User: The target is a bacterial DUF4263 domain-containing protein.

Target sequence: MFRKIHENTELSSIISQCCSENNIEVCLSEGLENCSDDRLLILKPDNYYSSRNMQNPPPAIDCIILVKCSSNESYNIYLIELKDIKSPQGFNKANIVAKFKTVIDDFLSNRFKDIFLKESYCNFNCYFISNPYGFKDMTQSEYDKKIHDEGLKLDYFNSIKPFKFNGKVSFIQSRLPNPMISEC

Starting minibinder: SELERKRAEKLAKLRSYFAKQRARMIAKGDSDEELAELDAELAEDEREINESYDELMRDASIERGDQ

This is the structural model for those sequences.
């Protein structure tokens, strides 16, 4: 997969060294930071759609992170939307869902299907990374319980329509900044 | 099964969220039409969750050789 991405002019132009927006990032474990370039790849699909001469470019998520699993010829895939905002008033369910759908249905499953659908995947994850409520010193589990008990808008994202990709299913998972991803 | 437990958990969380929103809307004096729209949104979301887990359960049954 990674060789085909590097050889594809459209995909190689959107490779990134990090997945970040303003003060929010996805962190990499030490094992991934020290691995060779053939185990980790980060793509910016929003840059793909914004760089094309389209009349009405669809919205897209910020990052695709691909991790090649060391024990087999399979991958973990992470779809990442970063939102560095200070309140939940800016959240629009339809817009956020549309960003994930664009990348799943058009980018991964249509435009570049010969690259992404020819592979085996262990895990498929959709992350929405934000802290609009300003909670501090809290584990992800404590955060999940608090948003659920208080009926906050981001708890709904954990329960909305699941996405399917290559026989795997993921809900949008609301994560506190800055989550870490690890080797597999 | 583990898939049935996960489906029940997701549906319970979804229903809890909508119950809280419904109570807030009633307290604000929102219309019967607005409440009906909320209830329709819940029903749509429930249907989508159930369809997704039905598909997962069929796939798991095929892998085990269950017919």
């Amino acid at each position: 997969m990674f060789r085909k991405i590097h050889e594809n002019t459209e995909l190689s132009s959107i490779i990134s060294q990090c997945c970040s927006e303003n003060n929010i990032e996805v962190c990499l474990s030490e094992g991934l930071e020290n691995c060779s370039d053939d185990r980790l790849l980060i793509l910016k699909p929003d840059n793909y759609y914004s760089s094309r001469n389209m009349q009405n470019p669809p919205p897209a998520i910020d990052c695709i992170i691909l991790v090649k699993c060391s024990s087999n010829e399979s991958y973990n895939i992470y779809l990442i939307e970063l939102k560095d905002i200070k309140s939940p008033q800016g959240f629009n369910k339809a817009n956020i869902v549309a960003k994930f759908k664009t990348v799943i249905d058009d980018f991964l499953s249509n435009r570049f299907k010969d690259i992404f659908l020819k592979e085996s995947y262990c895990n498929f994850n959709c992350y929405f990374i934000s802290n609009p409520y300003g909670f501090k010193d809290m584990t992800q589990s404590e955060y999940d319980k608090k948003i659920h008990d208080e009926g906050l808008k981001l708890d709904y994202f954990n329960s909305i329509k699941p996405f399917k990709f290559n026989g795997k299913v993921s809900f949008i998972q609301s994560r506190l900044p800055n989550p870490m991803i690890s080797e597999c | 099964s583990e898939l049935e437990r996960k489906r029940a958990e997701k549906l319970a969380k979804l229903r809890s969220y909508f119950a809280k929103q419904r109570a807030r809307m009633i307290a604000k004096g929102d219309s019967d039409e607005e409440l009906a729209e909320l209830d329709a949104e819940l029903a749509e979301d429930e249907r989508e969750i159930n369809e997704s887990y039905d598909e997962l359960m069929r796939d798991a049954s095929i892998e085990r050789g269950d017919q």

Reply: Structures and binding outcomes alike are predictions drawn from a modelled interface, not measurements.

User: What does R24L/E48K/Y53W do to the binder?

Reply: R24 is in helix 1, and E48 and Y53 are in helix 2. Their partners are unknown because the starting binder has no reliable placement on the target. The variant scores below the start and also lacks a dependable pose, so contacts cannot explain the drop.

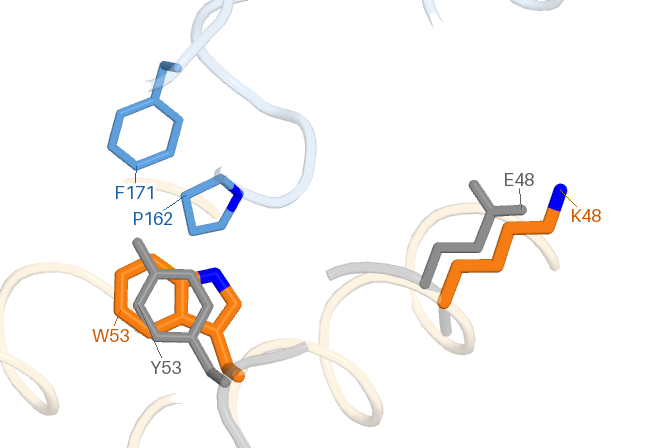
Y53W and E48K near target P162 and F171, with old side chains gray, new ones orange and target residues blue. Dashes in these pictures mark polar contacts in a single prediction; the discussion ignores those that don't recur across predictions.

User: What about Y17V/R24N?

Reply: Both mutations shrink helix 1 side chains with no established partners. They are predicted to impair binding, and the placement stays too uncertain to say why.

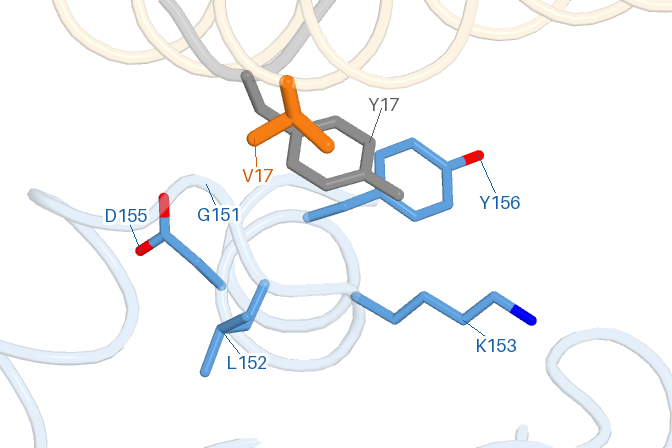
Y17V beside target G151, D155 and Y156.

User: And L14T/E48R?

Reply: This puts a small polar residue in helix 1 and reverses a charge in helix 2, again with no known contacts at stake. It scores below the start, which remains the current lead. No trustworthy interface emerges.

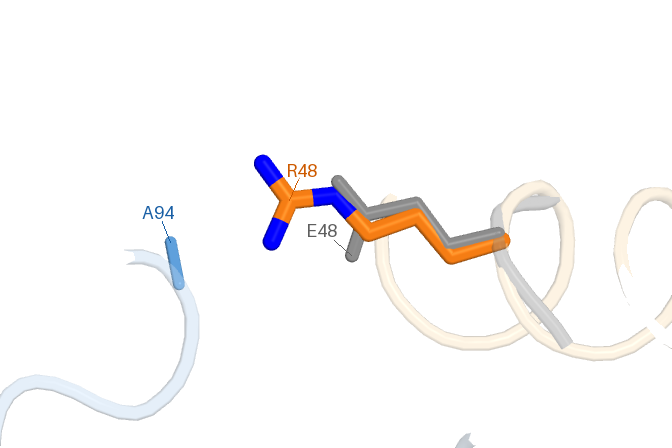
E48R near target A94.

User: How does K10L/S52A fare?

Reply: A polar residue in each helix, neither with a defined partner, becomes nonpolar. The pair is predicted to improve binding greatly and becomes the current lead. The binder now docks confidently, with L10 against target S159 and A52 against target P162. Nonpolar side chains probably suit these uncharged loop residues, though neither mutation can be credited alone.

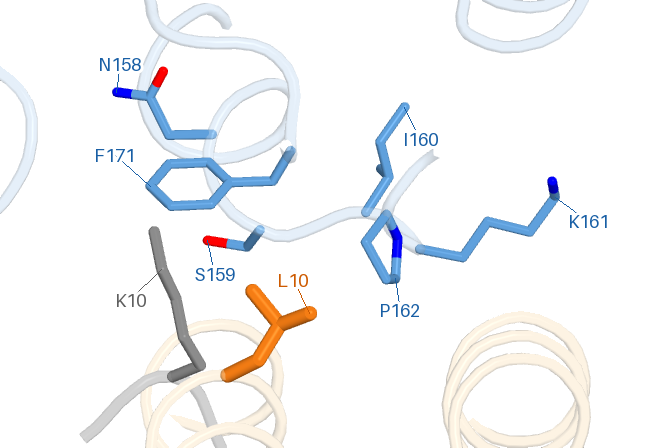
K10L near target S159, P162 and F171.

User: What happens with L14S/K20E?

Reply: In helix 1, L14 rests on target Y156 and S159, while K20 hydrogen-bonds to the target's H148 backbone and touches its D149. The variant scores far below the current lead and loses its defined pose. Serine likely gives up hydrophobic packing, and glutamate may be repelled by target D149 and E150.

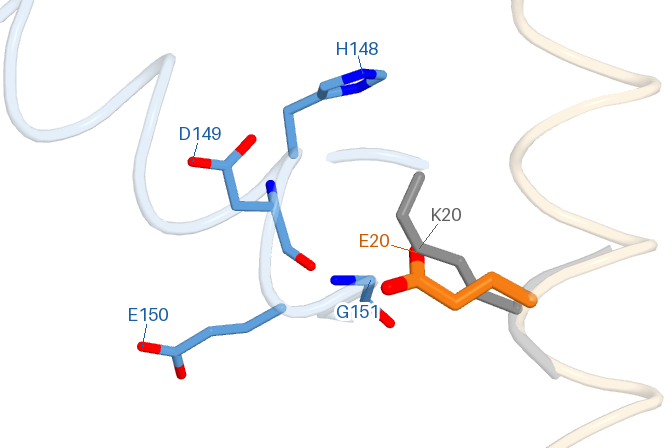
K20E beside target H148, D149 and E150.

User: And Q21M/E48I?

Reply: Q21 in helix 1 hydrogen-bonds to the backbone of target G151. E48 forms a salt bridge with target K93 and touches target K161. Replacing both is predicted to impair binding severely. Docking becomes uncertain, plausibly because neither nonpolar replacement can reproduce those polar bonds.

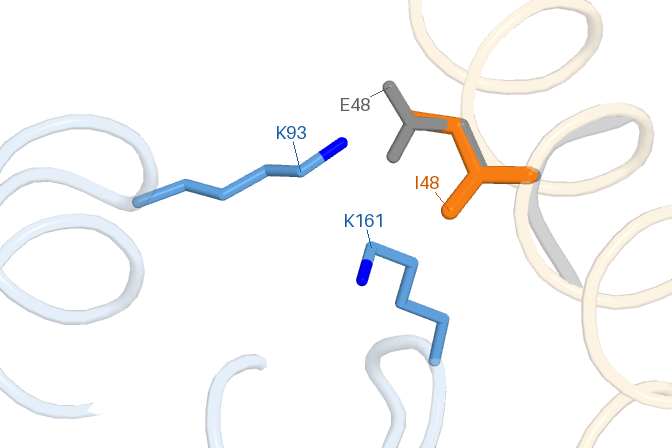
E48I with target K93 and K161.

User: What comes of Y17L/I49L/L56D?

Reply: Y17 lies against target G151 and Y156. In helix 2, I49 touches target K161, and L56 meets target K164 and V169. This variant scores above the current lead and replaces it.

L17 keeps the tyrosine's partners and adds target D155, L49 adds target I160, and D56 forms salt bridges with target K161 and K164. Elsewhere, binder K20 gains contact with target E150 and G151, binder E41 replaces E48 in pairing with target K93, and binder F18 and D45 lose, respectively, packing and a hydrogen bond with target Y156. An acid beside two lysines and better-fitting leucines could both contribute.

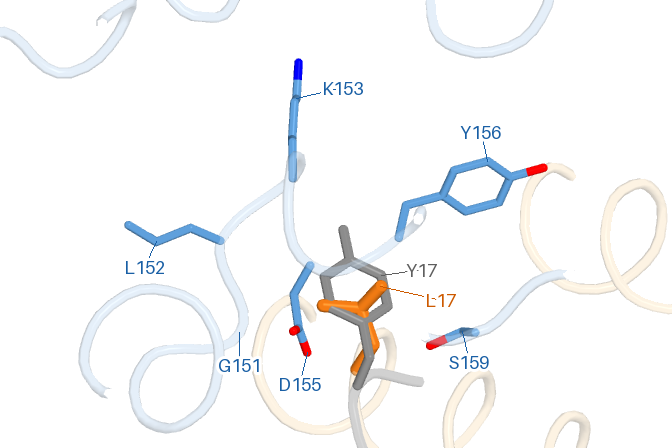
Y17L among target G151, D155 and Y156.

User: How about L14V/L17Y/Q21M?

Reply: These helix 1 residues together cover target G151, D155, Y156 and S159, with Q21 supplying a backbone hydrogen bond. Predicted binding falls sharply, and no reliable pose remains. Since an earlier lead docks with Y17, the shorter V14 or the missing glutamine amide seems a likelier cause.

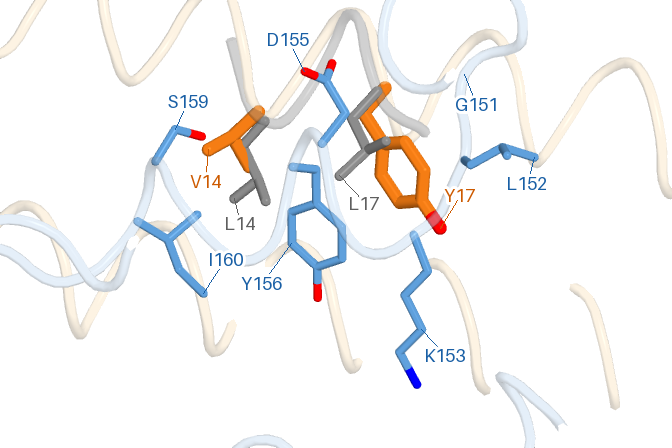
L17Y and L14V near target G151, Y156 and S159.

User: What does K20N/Y53D do?

Reply: K20 bonds to the target's H148 backbone and touches its E150 and G151, while Y53 leans on target K161. The variant scores far below the current lead, with no settled placement. Asparagine may be too short to reach that backbone, and aspartate lacks the ring's packing surface.

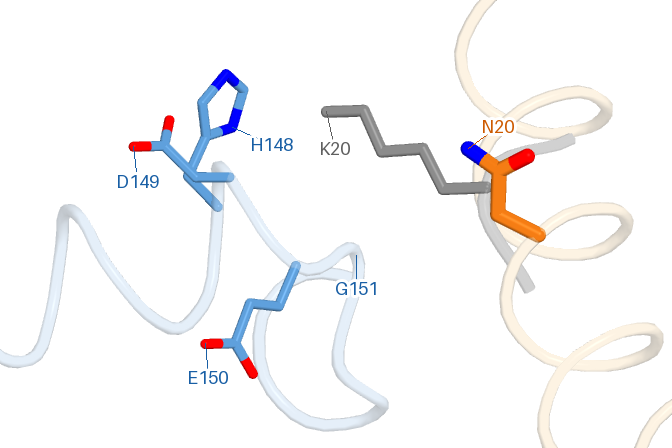
K20N near target H148, E150 and G151.

User: And L14A/L17V/Y53F?

Reply: Both leucines meet target Y156 and its neighbours, and Y53 contacts target K161. Trimming all three is predicted to impair binding greatly. The binder no longer docks convincingly, perhaps because smaller side chains leave gaps around target Y156, though the lost hydroxyl could matter too.

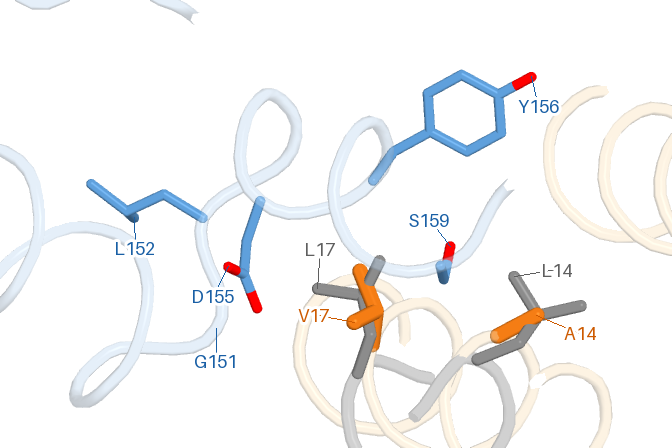
L17V and L14A beside target D155, Y156 and S159.

User: What about E41D/D45W?

Reply: Both of these helix 2 acids form salt bridges with target K93. The variant lands far below the current lead, and its pose is unresolved. The shorter D41 may reach the lysine poorly, while W45 removes a charge and adds bulk.

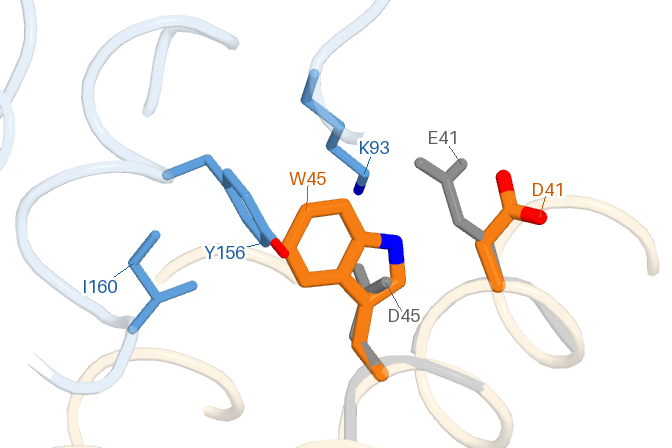
D45W and E41D with target K93, Y156 and I160.

User: How does L10Q/L17Y/R24K turn out?

Reply: L10 touches target S159 and F171, L17 covers target G151, D155 and Y156, and R24 hydrogen-bonds to the backbone of target E150 and G151. The combination is predicted to impair binding strongly. The binder adopts a different pose: Q10 meets target K168 and V169, bonding to the latter's backbone, Y17 moves to target S159 through P162 and F171, and K24 has no consistent partner. Losing anchors at both ends may let helix 1 shift.

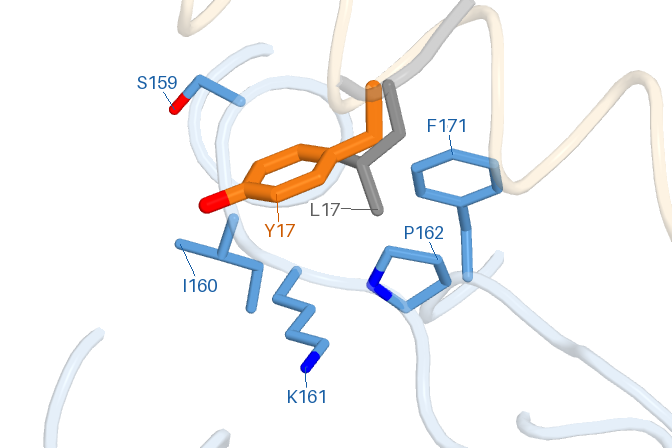
L17Y near target S159, P162 and F171.

User: And F18P/E41R?

Reply: F18 in helix 1 only grazes target K93, whereas E41 forms a salt bridge with it. This scores far below the current lead and cannot be placed reliably. Proline probably disrupts the helix, and arginine would face a like charge.

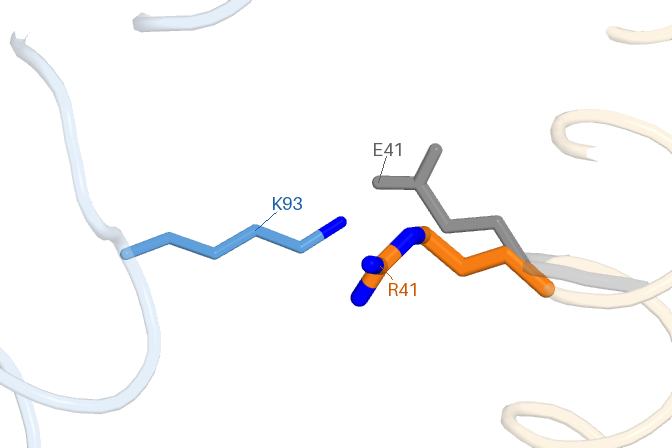
E41R beside target K93.

User: What does K6Q/M57I do?

Reply: Neither K6 in helix 1 nor M57 in helix 2 consistently touches the target. The pair is predicted to improve binding and is carried forward as the current lead. The new residues also lack steady partners, and binder K20 loses contact with target E150, so the contacts do not explain the gain.

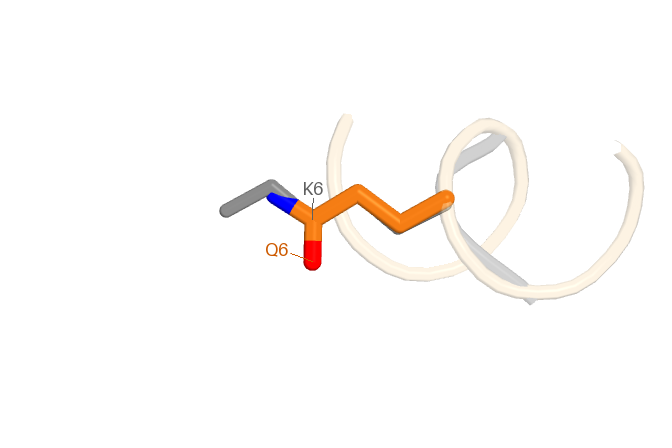
K6Q, with no target residue close enough to draw.

User: What about K13E/K20R/L49I?

Reply: K13 in helix 1 rests on target S159, K20 engages target H148 and G151, and L49 sits against target I160 and K161. The variant scores far below the current lead. R20 preserves the lysine's contacts, but E13 only brushes target H148 and S159, I49 scarcely reaches target S159, and binder Q21 loses its bond to target G151. Looser packing and that missing bond are the likely costs.

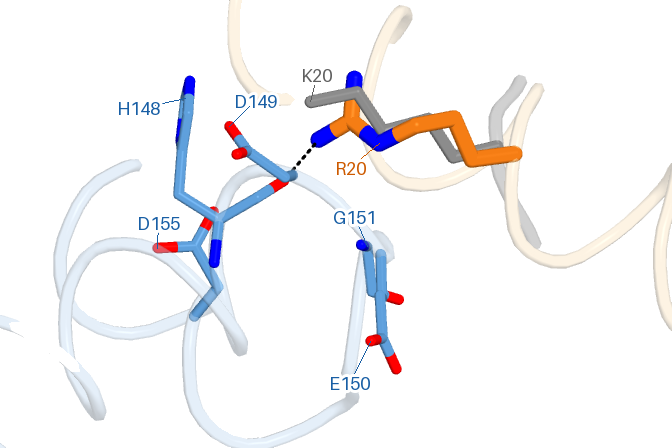
K20R near target H148 and G151.

User: And L17K/E41Y/Y53E?

Reply: L17 nestles against target G151, D155 and Y156, E41 pairs with target K93, and Y53 lies along target K161. These mutations are predicted to impair binding heavily, leaving no dependable pose. They probably put charge into a close-packed site while sacrificing a salt bridge and an aromatic contact.

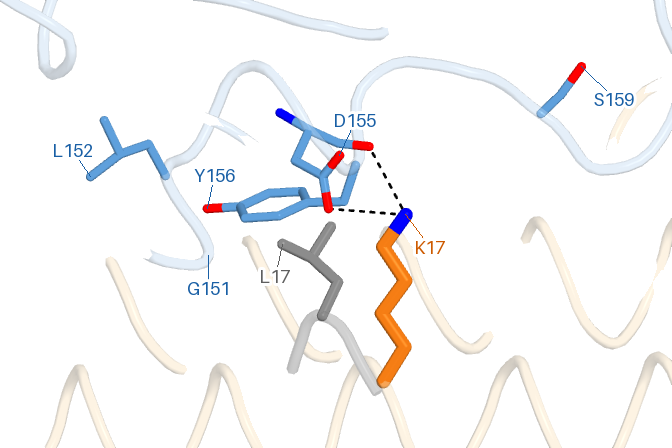
L17K among target G151, D155 and Y156.

User: Which design is best overall, and what does this target want?

Reply: The best carries K6Q/K10L/Y17L/I49L/S52A/L56D/M57I. It scores far above the start and has a confidently predicted interface.

Its sequence: SELERQRAELLAKLRSLFAKQRARMIAKGDSDEELAELDAELAEDERELNEAYDEDIRDASIERGDQ

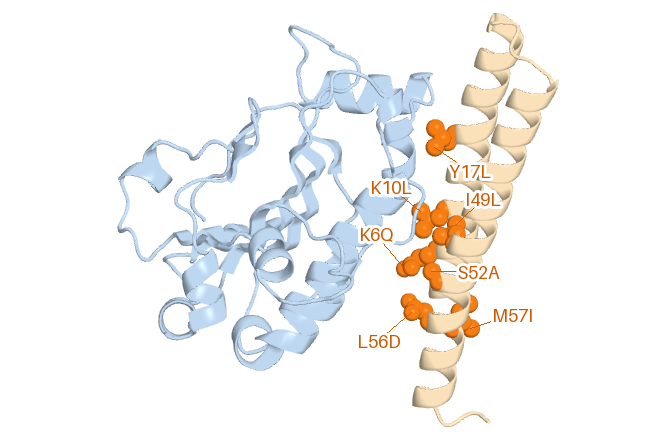
The final complex, with the target pale blue, the binder pale orange and side chains that differ from the start as orange spheres.

The predictions favor leucines at binder positions 10, 14 and 17, covering target G151, D155, Y156, S159 and F171, with binder K13 also against target S159. Further along helix 1, they favor long hydrogen-bond donors, K20, Q21 and R24, reaching the target backbone at H148, E150 and G151.

On helix 2, they favor acids facing lysines: binder E41 and D45 for target K93, and binder D56 for target K161 and K164. Between them, binder L49 and Y53 supply packing around target I160 and K161.

Variants that shrink the leucines or make them polar, remove the donors, disturb the acids facing target K93 or put proline in helix 1 all score lower. Because every variant combines mutations, each single-position preference remains an inference.